# Designing a minibinder for an ASCH domain-containing protein

The target is an ASCH domain-containing protein from Microbacteriaceae: MTSILLSVRPAFAHALLAGTKTVEVRRRFPDVATPATIYVYSSTPDRAVLGTIELEGIDRPLASSVWDLYRHEIQIHRQPLEEYLENVNDAAILRVRSPIRWPKAVPLALLRSEIGLEPPQSFRYVDSAREELLRLCANGVTSTTLSALTAAG

The starting minibinder is: MKKKKIDLSGLFLPKGSTKEQAIKVVQKFFKKKYGVDVKEEDIKIEKREDGMADIVVYASGFKSVDDFPIPDDEFDELKKQLDKLSKQ

Folding the sequences together gives this model.
Amino acid sequence: MTSILLSVRPAFAHALLAGTKTVEVRRRFPDVATPATIYVYSSTPDRAVLGTIELEGIDRPLASSVWDLYRHEIQIHRQPLEEYLENVNDAAILRVRSPIRWPKAVPLALLRSEIGLEPPQSFRYVDSAREELLRLCANGVTSTTLSALTAAG
Amino acid sequence: MKKKKIDLSGLFLPKGSTKEQAIKVVQKFFKKKYGVDVKEEDIKIEKREDGMADIVVYASGFKSVDDFPIPDDEFDELKKQLDKLSKQ
Repeated sequence: MTSILLSVRPAFAHALLAGTKTVEVRRRFPDVATPATIYVYSSTPDRAVLGTIELEGIDRPLASSVWDLYRHEIQIHRQPLEEYLENVNDAAILRVRSPIRWPKAVPLALLRSEIGLEPPQSFRYVDSAREELLRLCANGVTSTTLSALTAAG
Repeated sequence: MKKKKIDLSGLFLPKGSTKEQAIKVVQKFFKKKYGVDVKEEDIKIEKREDGMADIVVYASGFKSVDDFPIPDDEFDELKKQLDKLSKQ
């Protein structure tokens, strides 16, 4: 199963996790086998992984067609979108579903100290070991928590 | 001075380009934009068959902006410089 850590600005991250934004646009994105898990890192001021969405598929329309095809799903005003896609022939449209907002976000400090993940400039693959640690942190299981449970010895 | 891990992942390397060429582009970028000399051994590139690259730089004397290593417009400039490697 493929897992991606995706860096997203807070307004878009919140919209993805609320389900009001059902596509994410990127200038370029690899062909990823679907379904795949996307861990949504919301940048400053959130500075945290807020939850997951499922990558359902990737469309690759002409950049000039993106507004007409996706304006109701993409949750971006037209002018910023066209500026973002300037000089791009084909866009990558990440179609997503099944947003899960975690009850507690995993903050950047824990990403660094417990998981060994630095937020990528744009996106990166997450190996299974790092993914397991991330999910444990999301459920409140950290080295501090484990130390408290074992301190009785 | 302690080196900081800078994750620039989310970049693609053109077909036919080498890791060595990409390293030189990254070195020139850091020198031009930040005045920082980065050694070859401090630039780690993992290229995948789909052309996506995980690029990590270890540098001292560099201060990131917030939780991202560089502003988006500078990241886009780096991307354009790497894309030029396909035009030999």

All structures and binding effects here are computed rather than measured, and may be mistaken.

## The first strand and the loop before the second helix

The first variant puts glutamate in place of binder Asp7, which touches target Glu118 and Pro120, pairs backbones with Gln121 and forms a salt bridge with Arg124. Predicted binding is about the same, so the start remains the working design. Glutamate keeps only the salt bridge, suggesting some tolerance here.

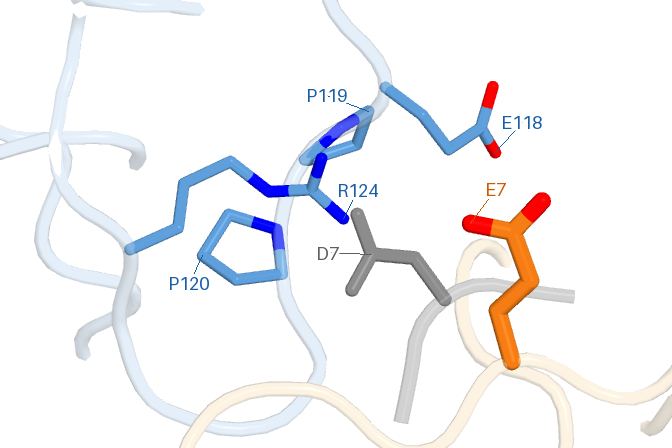
Glutamate (orange) in place of Asp7 (gray), with target Glu118, Pro120 and Arg124 (blue). The close-ups each come from a single predicted structure, whose polar contacts are dashed; a bond that most other predictions lack is treated as absent in the text.

Next comes aspartate in place of Val65, a binder loop residue with no lasting target contact. This is predicted to improve binding greatly and becomes the working design. The Asp65 backbone hydrogen-bonds to target Arg47, and its neighbors' backbones to target Arg112. Negative charge probably suits these arginines.

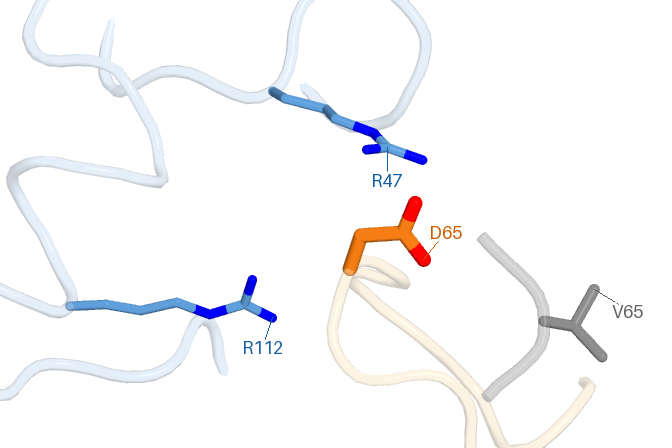
Aspartate in place of Val65, with target Arg47 and Arg112.

One variant combines valine in place of Asp65, leucine in place of Ile70 and asparagine in place of Asp76. The old residues bond to target Arg47, Gln121 and Arg27, respectively. By the model, it is far less likely to bind, and is dropped. No reliable bound arrangement emerges; losing two acids near arginines may contribute.

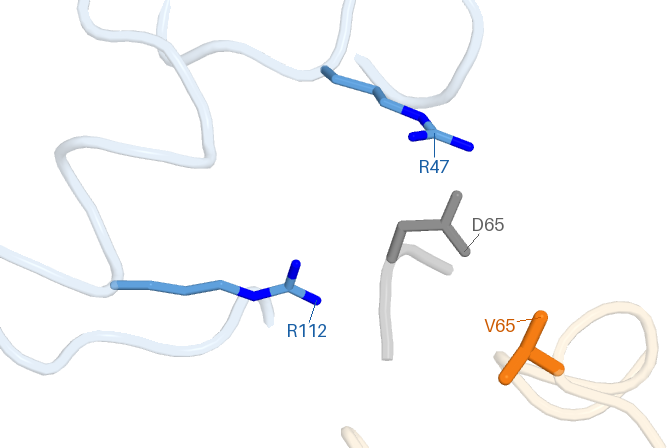
Valine in place of Asp65, overlaid on the earlier pose, with target Arg47 and Arg112.

Another has methionine in place of Asp7, leucine in place of Phe12 and leucine in place of Phe68. Asp7 pairs with target Arg124, Phe12 covers target Arg28 through Pro30, and Phe68 meets target Ser7, Tyr41, Ser43 and Pro119 through Gln121. The set is predicted to impair binding and is discarded. Met7 lacks the salt bridge, Leu12 only grazes target Pro30, and Leu68 loses target Tyr41 and Pro120. Reduced aromatic packing may matter, though no edit is isolated.

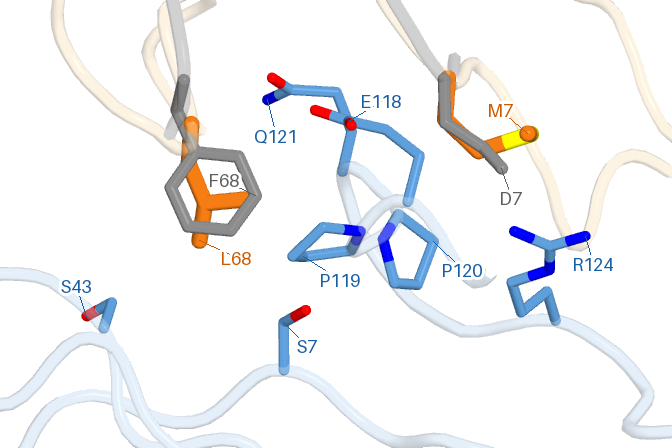
Leucine in place of Phe68 and methionine in place of Asp7, with target Ser7, Ser43, Gln121 and Arg124.

## Around target Arg27 and Arg124

Glutamine in place of Lys79 edits the binder's second helix, where lysine lies near target Arg27. The variant is more likely to bind, by the model, and is carried forward. Gln79 only brushes target Arg28, so relief of charge repulsion is the likely benefit.

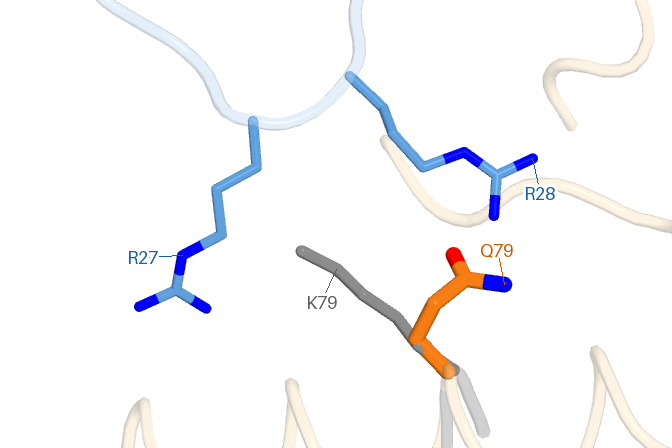
Glutamine in place of Lys79, with target Arg27 and Arg28.

Lysine in place of Asp7 changes a salt-bridge partner of target Arg124. It is predicted to impair binding severely, and Asp7 stays. The binder cannot be placed with confidence, plausibly because lysine and arginine repel.

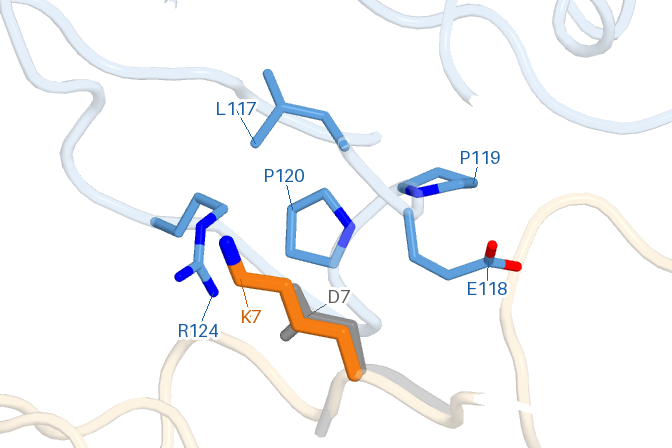
Lysine in place of Asp7, overlaid on the earlier pose, with target Glu118 and Arg124.

Threonine in place of Ser9 alters a binder loop residue that pairs backbones with target Ser122 and hydrogen-bonds to Arg124. By the model, binding is far less likely, so serine remains. Threonine keeps those contacts, but binder Gly10 loses its backbone bond to target Phe123, and binder Lys5 its bond to target Gly116. Branching may distort the local backbone.

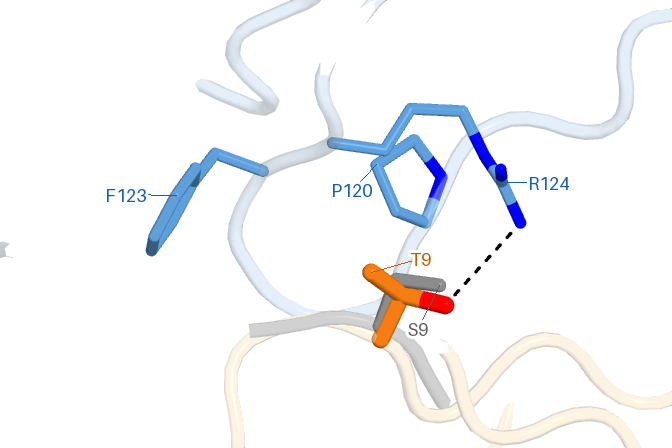
Threonine in place of Ser9, with target Pro120, Phe123 and Arg124.

## The patches at target Tyr125, Tyr41 and Arg27

Isoleucine in place of Asp50 comes with leucine in place of Asp66 and threonine in place of Asp76. Asp50 contacts target Pro30 and Tyr125, Asp66 skims target Arg47 and Arg112, and Asp76 pairs with target Arg27. Together they are predicted to impair binding greatly, and none is kept. Ile50 and Leu66 find no stable partner, while Thr76 hydrogen-bonds to target Arg27. Shedding acids probably suits this arginine-rich surface poorly.

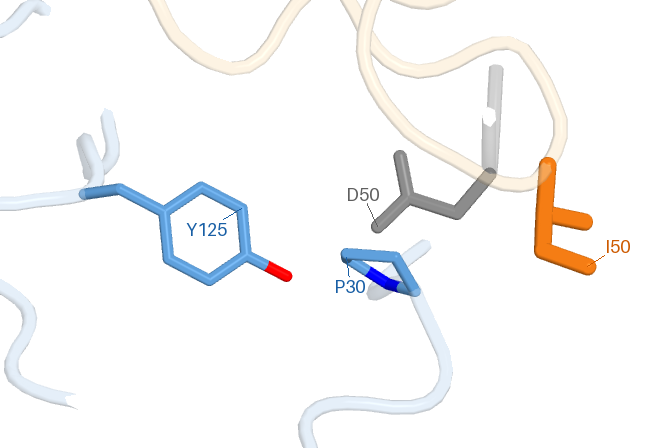
Isoleucine in place of Asp50, with target Pro30 and Tyr125.

The next variant has tyrosine in place of Arg48, phenylalanine in place of Pro69 and glutamate in place of Asp72. Arg48 rests on target Tyr125, Pro69 has no steady partner, and Asp72 bonds to target Arg9 and Gln121. It is predicted to improve binding and becomes the working design. Tyr48 keeps the same partner, Glu72 forms a salt bridge with target Arg27, and Phe69 lies against target Ser7, Tyr41, Ser43 and Gln121, partly taking over from binder Phe68. Both packing and charge pairing could contribute.

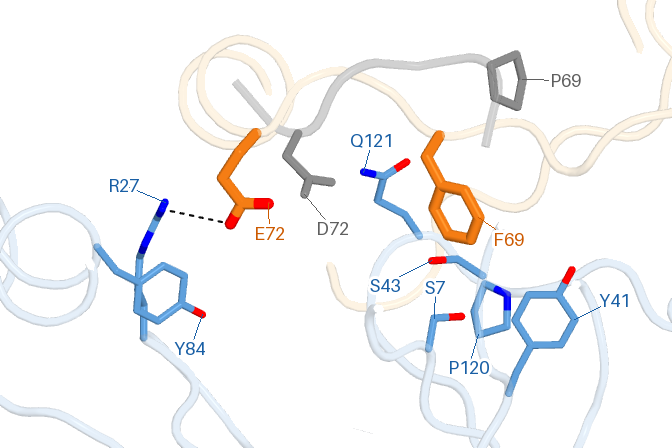
Phenylalanine in place of Pro69 and glutamate in place of Asp72, with target Ser7, Arg27, Tyr41 and Gln121.

Tyrosine in place of Asp76 changes another helical partner of target Arg27. Predicted binding hardly moves, and aspartate stays. Tyrosine lies against that arginine and hydrogen-bonds to the target's Asn87 backbone, perhaps offsetting the lost salt bridge.

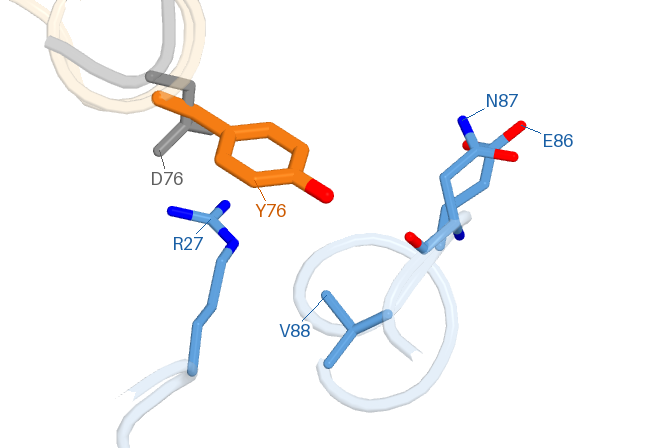
Tyrosine in place of Asp76, with target Arg27 and Asn87.

Isoleucine in place of Met52 edits the binder's fourth strand, where it meets target Pro30, Phe123 and Tyr125. The model finds binding about equally likely, so methionine remains. Isoleucine touches the same residues, suggesting that either hydrophobic shape fits.

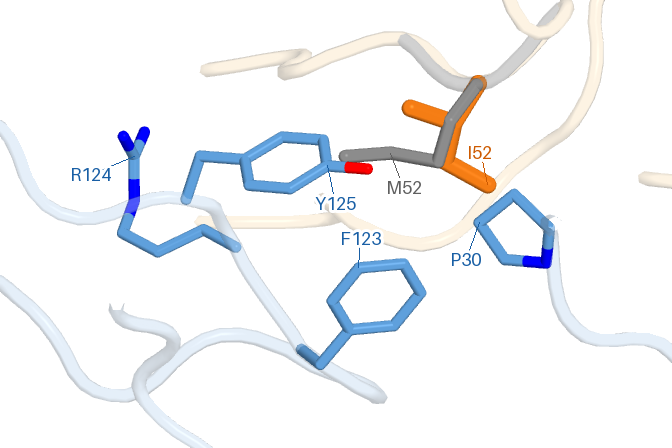
Isoleucine in place of Met52, with target Pro30, Phe123 and Tyr125.

One binder loop now takes alanine in place of Asp67, proline in place of Phe68 and valine in place of Ile70. Asp67 hydrogen-bonds to target Tyr41 and Thr44, Phe68 grazes target Glu118 and Gln121, and Ile70's backbone bonds to that glutamine. The variant is less likely to bind, by the model, and is set aside. Val70 keeps its bond and Pro68 touches target Gln121, while Ala67 bonds to target Tyr41 through its backbone and touches Leu108 and Pro119. Losing the carboxylate's hydrogen bonds is one possible cause.

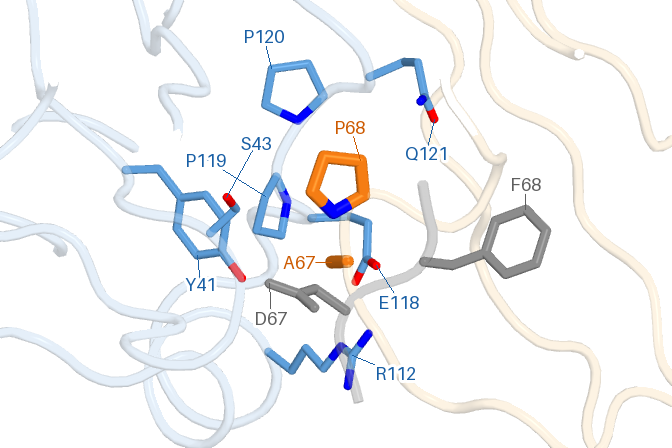
Alanine in place of Asp67 and proline in place of Phe68, with target Tyr41, Pro119 and Gln121.

## The binder's contact loops and their neighbors

Asparagine in place of Ser9 joins isoleucine in place of Asp67 and phenylalanine in place of Glu72. Ser9 bonds to target Ser122 and Arg124, Asp67 to target Tyr41 and Thr44, and Glu72 to target Arg27. The combination is predicted to impair binding sharply and is dropped. No dependable complex results, perhaps because several polar anchors change together.

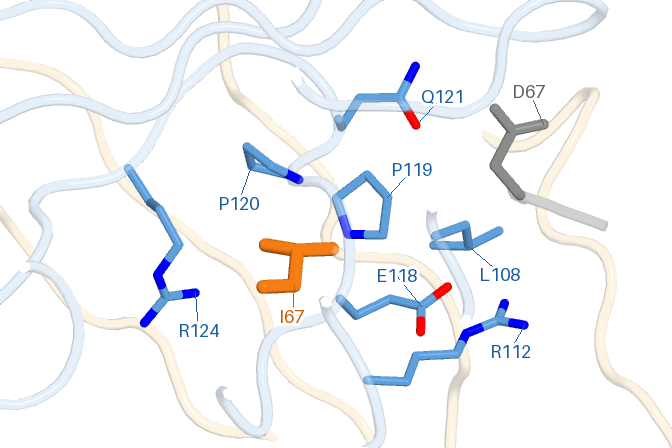
Isoleucine in place of Asp67, overlaid on the earlier pose, with target Leu108, Arg112 and Pro119.

Tyrosine in place of Ser9 revisits the contact with target Ser122 and Arg124. Binding becomes much less likely, by the model, and serine stays. Tyrosine touches target Phe123 through Tyr125, but binder positions 9 and 10 lose their backbone pairing. As with threonine, extra bulk seems to disturb it.

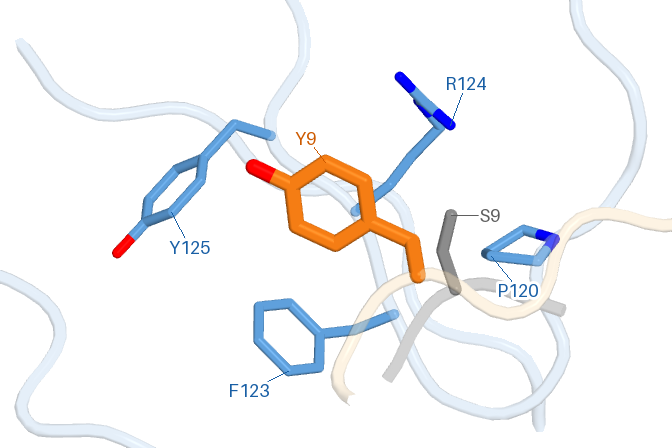
Tyrosine in place of Ser9, with target Phe123, Arg124 and Tyr125.

Serine in place of Leu8 changes a binder residue that only brushes target Gln121. It is predicted to impair binding greatly and is not kept. Serine makes the same light contact, and although binder Asp67 parts from target Arg47, the contacts do not explain so large an effect.

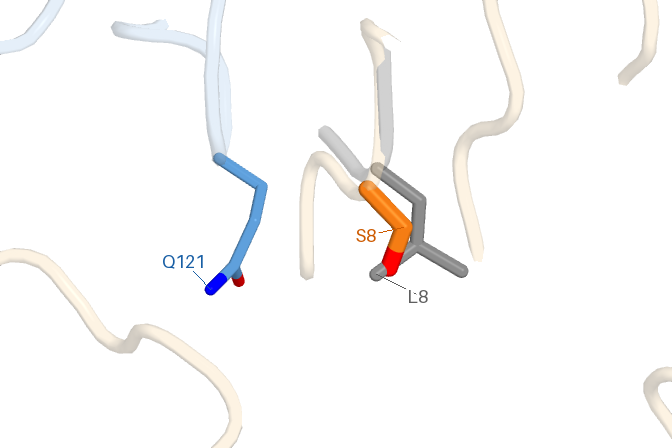
Serine in place of Leu8, with target Gln121.

Phenylalanine in place of Asp67 alters the contact with target Tyr41, Thr44 and Arg47. By the model, this variant is far less likely to bind, so aspartate remains. The ring finds no lasting partner, probably because it cannot supply aspartate's hydrogen bonds.

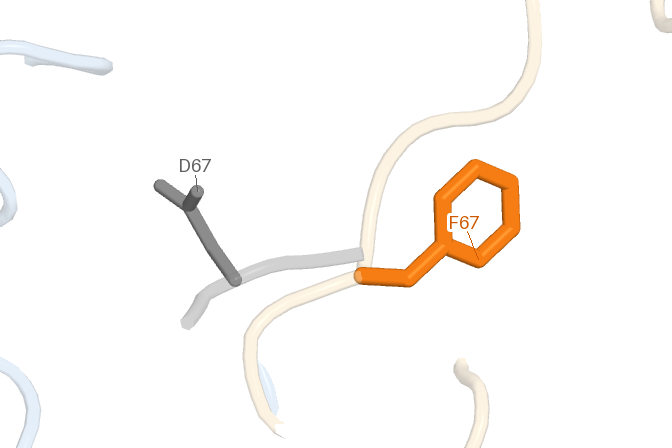
Phenylalanine in place of Asp67, with the old binder overlaid on the new pose.

Serine in place of Asp7 returns to the strand beside target Glu118, Pro120, Gln121 and Arg124. Predicted binding is essentially unchanged, and the working design stands. Serine retains target Glu118 and the backbone bond to Gln121, so the salt bridge appears dispensable.

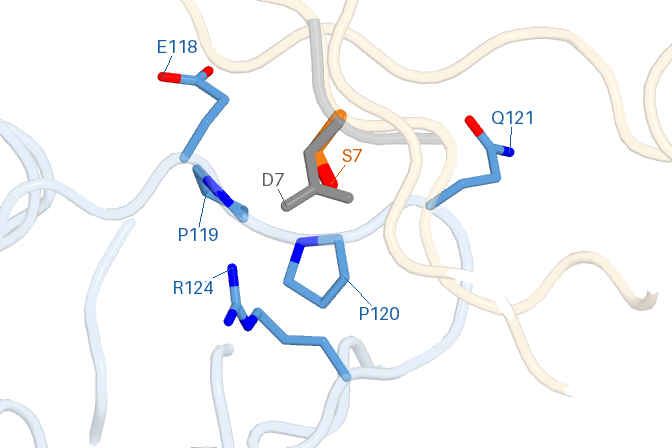
Serine in place of Asp7, with target Glu118, Gln121 and Arg124.

Leucine in place of Glu72 edits a helical salt bridge to target Arg27. The prediction stays level, and glutamate is retained. Leucine rests against target Arg27 and Tyr84, perhaps trading charge attraction for packing.

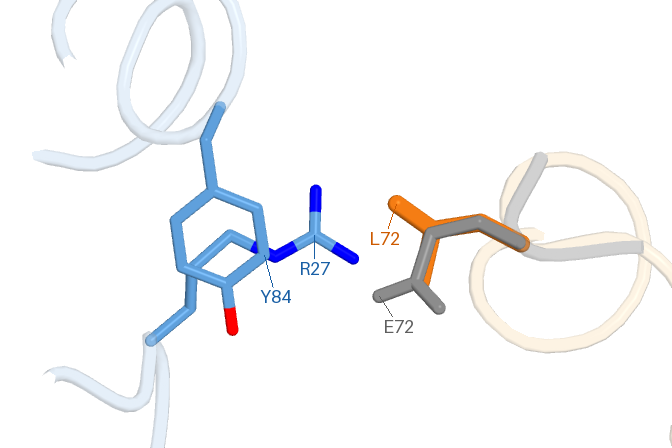
Leucine in place of Glu72, with target Arg27 and Tyr84.

## The whole interface

The best design carries Tyr48, Asp65, Phe69, Glu72 and Gln79, and by the model is far more likely to bind than the start: MKKKKIDLSGLFLPKGSTKEQAIKVVQKFFKKKYGVDVKEEDIKIEKYEDGMADIVVYASGFKSDDDFFIPEDEFDELQKQLDKLSKQ

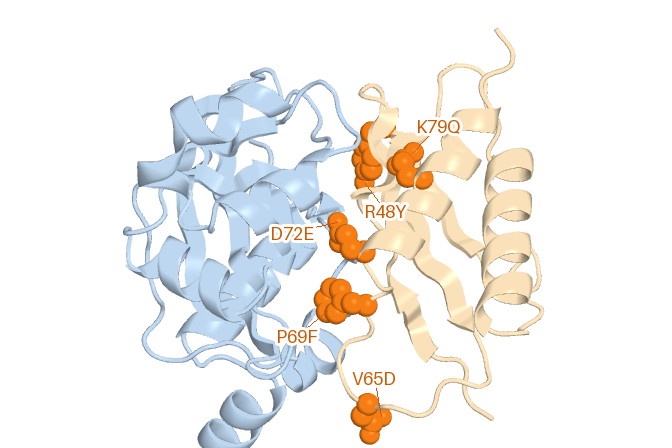
The final complex, with the target pale blue, the binder pale orange and side chains that differ from the start as orange spheres.

The predictions favor backbone pairing of binder positions 7, 9 and 10 with target Gln121 through Phe123, with a small serine at 9 and leucine at 8. They also favor aspartate at 67, hydrogen-bonded to target Tyr41 and Thr44. Binder Phe12, Tyr48 and Phe69 supply aromatic packing, though none is tested alone, and position 52 accepts methionine or isoleucine.

Near the target's arginines, the model prefers acidic or neutral residues, notably aspartate at binder position 65 and glutamate's neutral relative, glutamine, at 79. Individual salt bridges at 7, 72 and 76 appear replaceable. It disfavors lysine at 7 or 79, larger side chains at 9, serine at 8, phenylalanine at 67 and removing several acids together.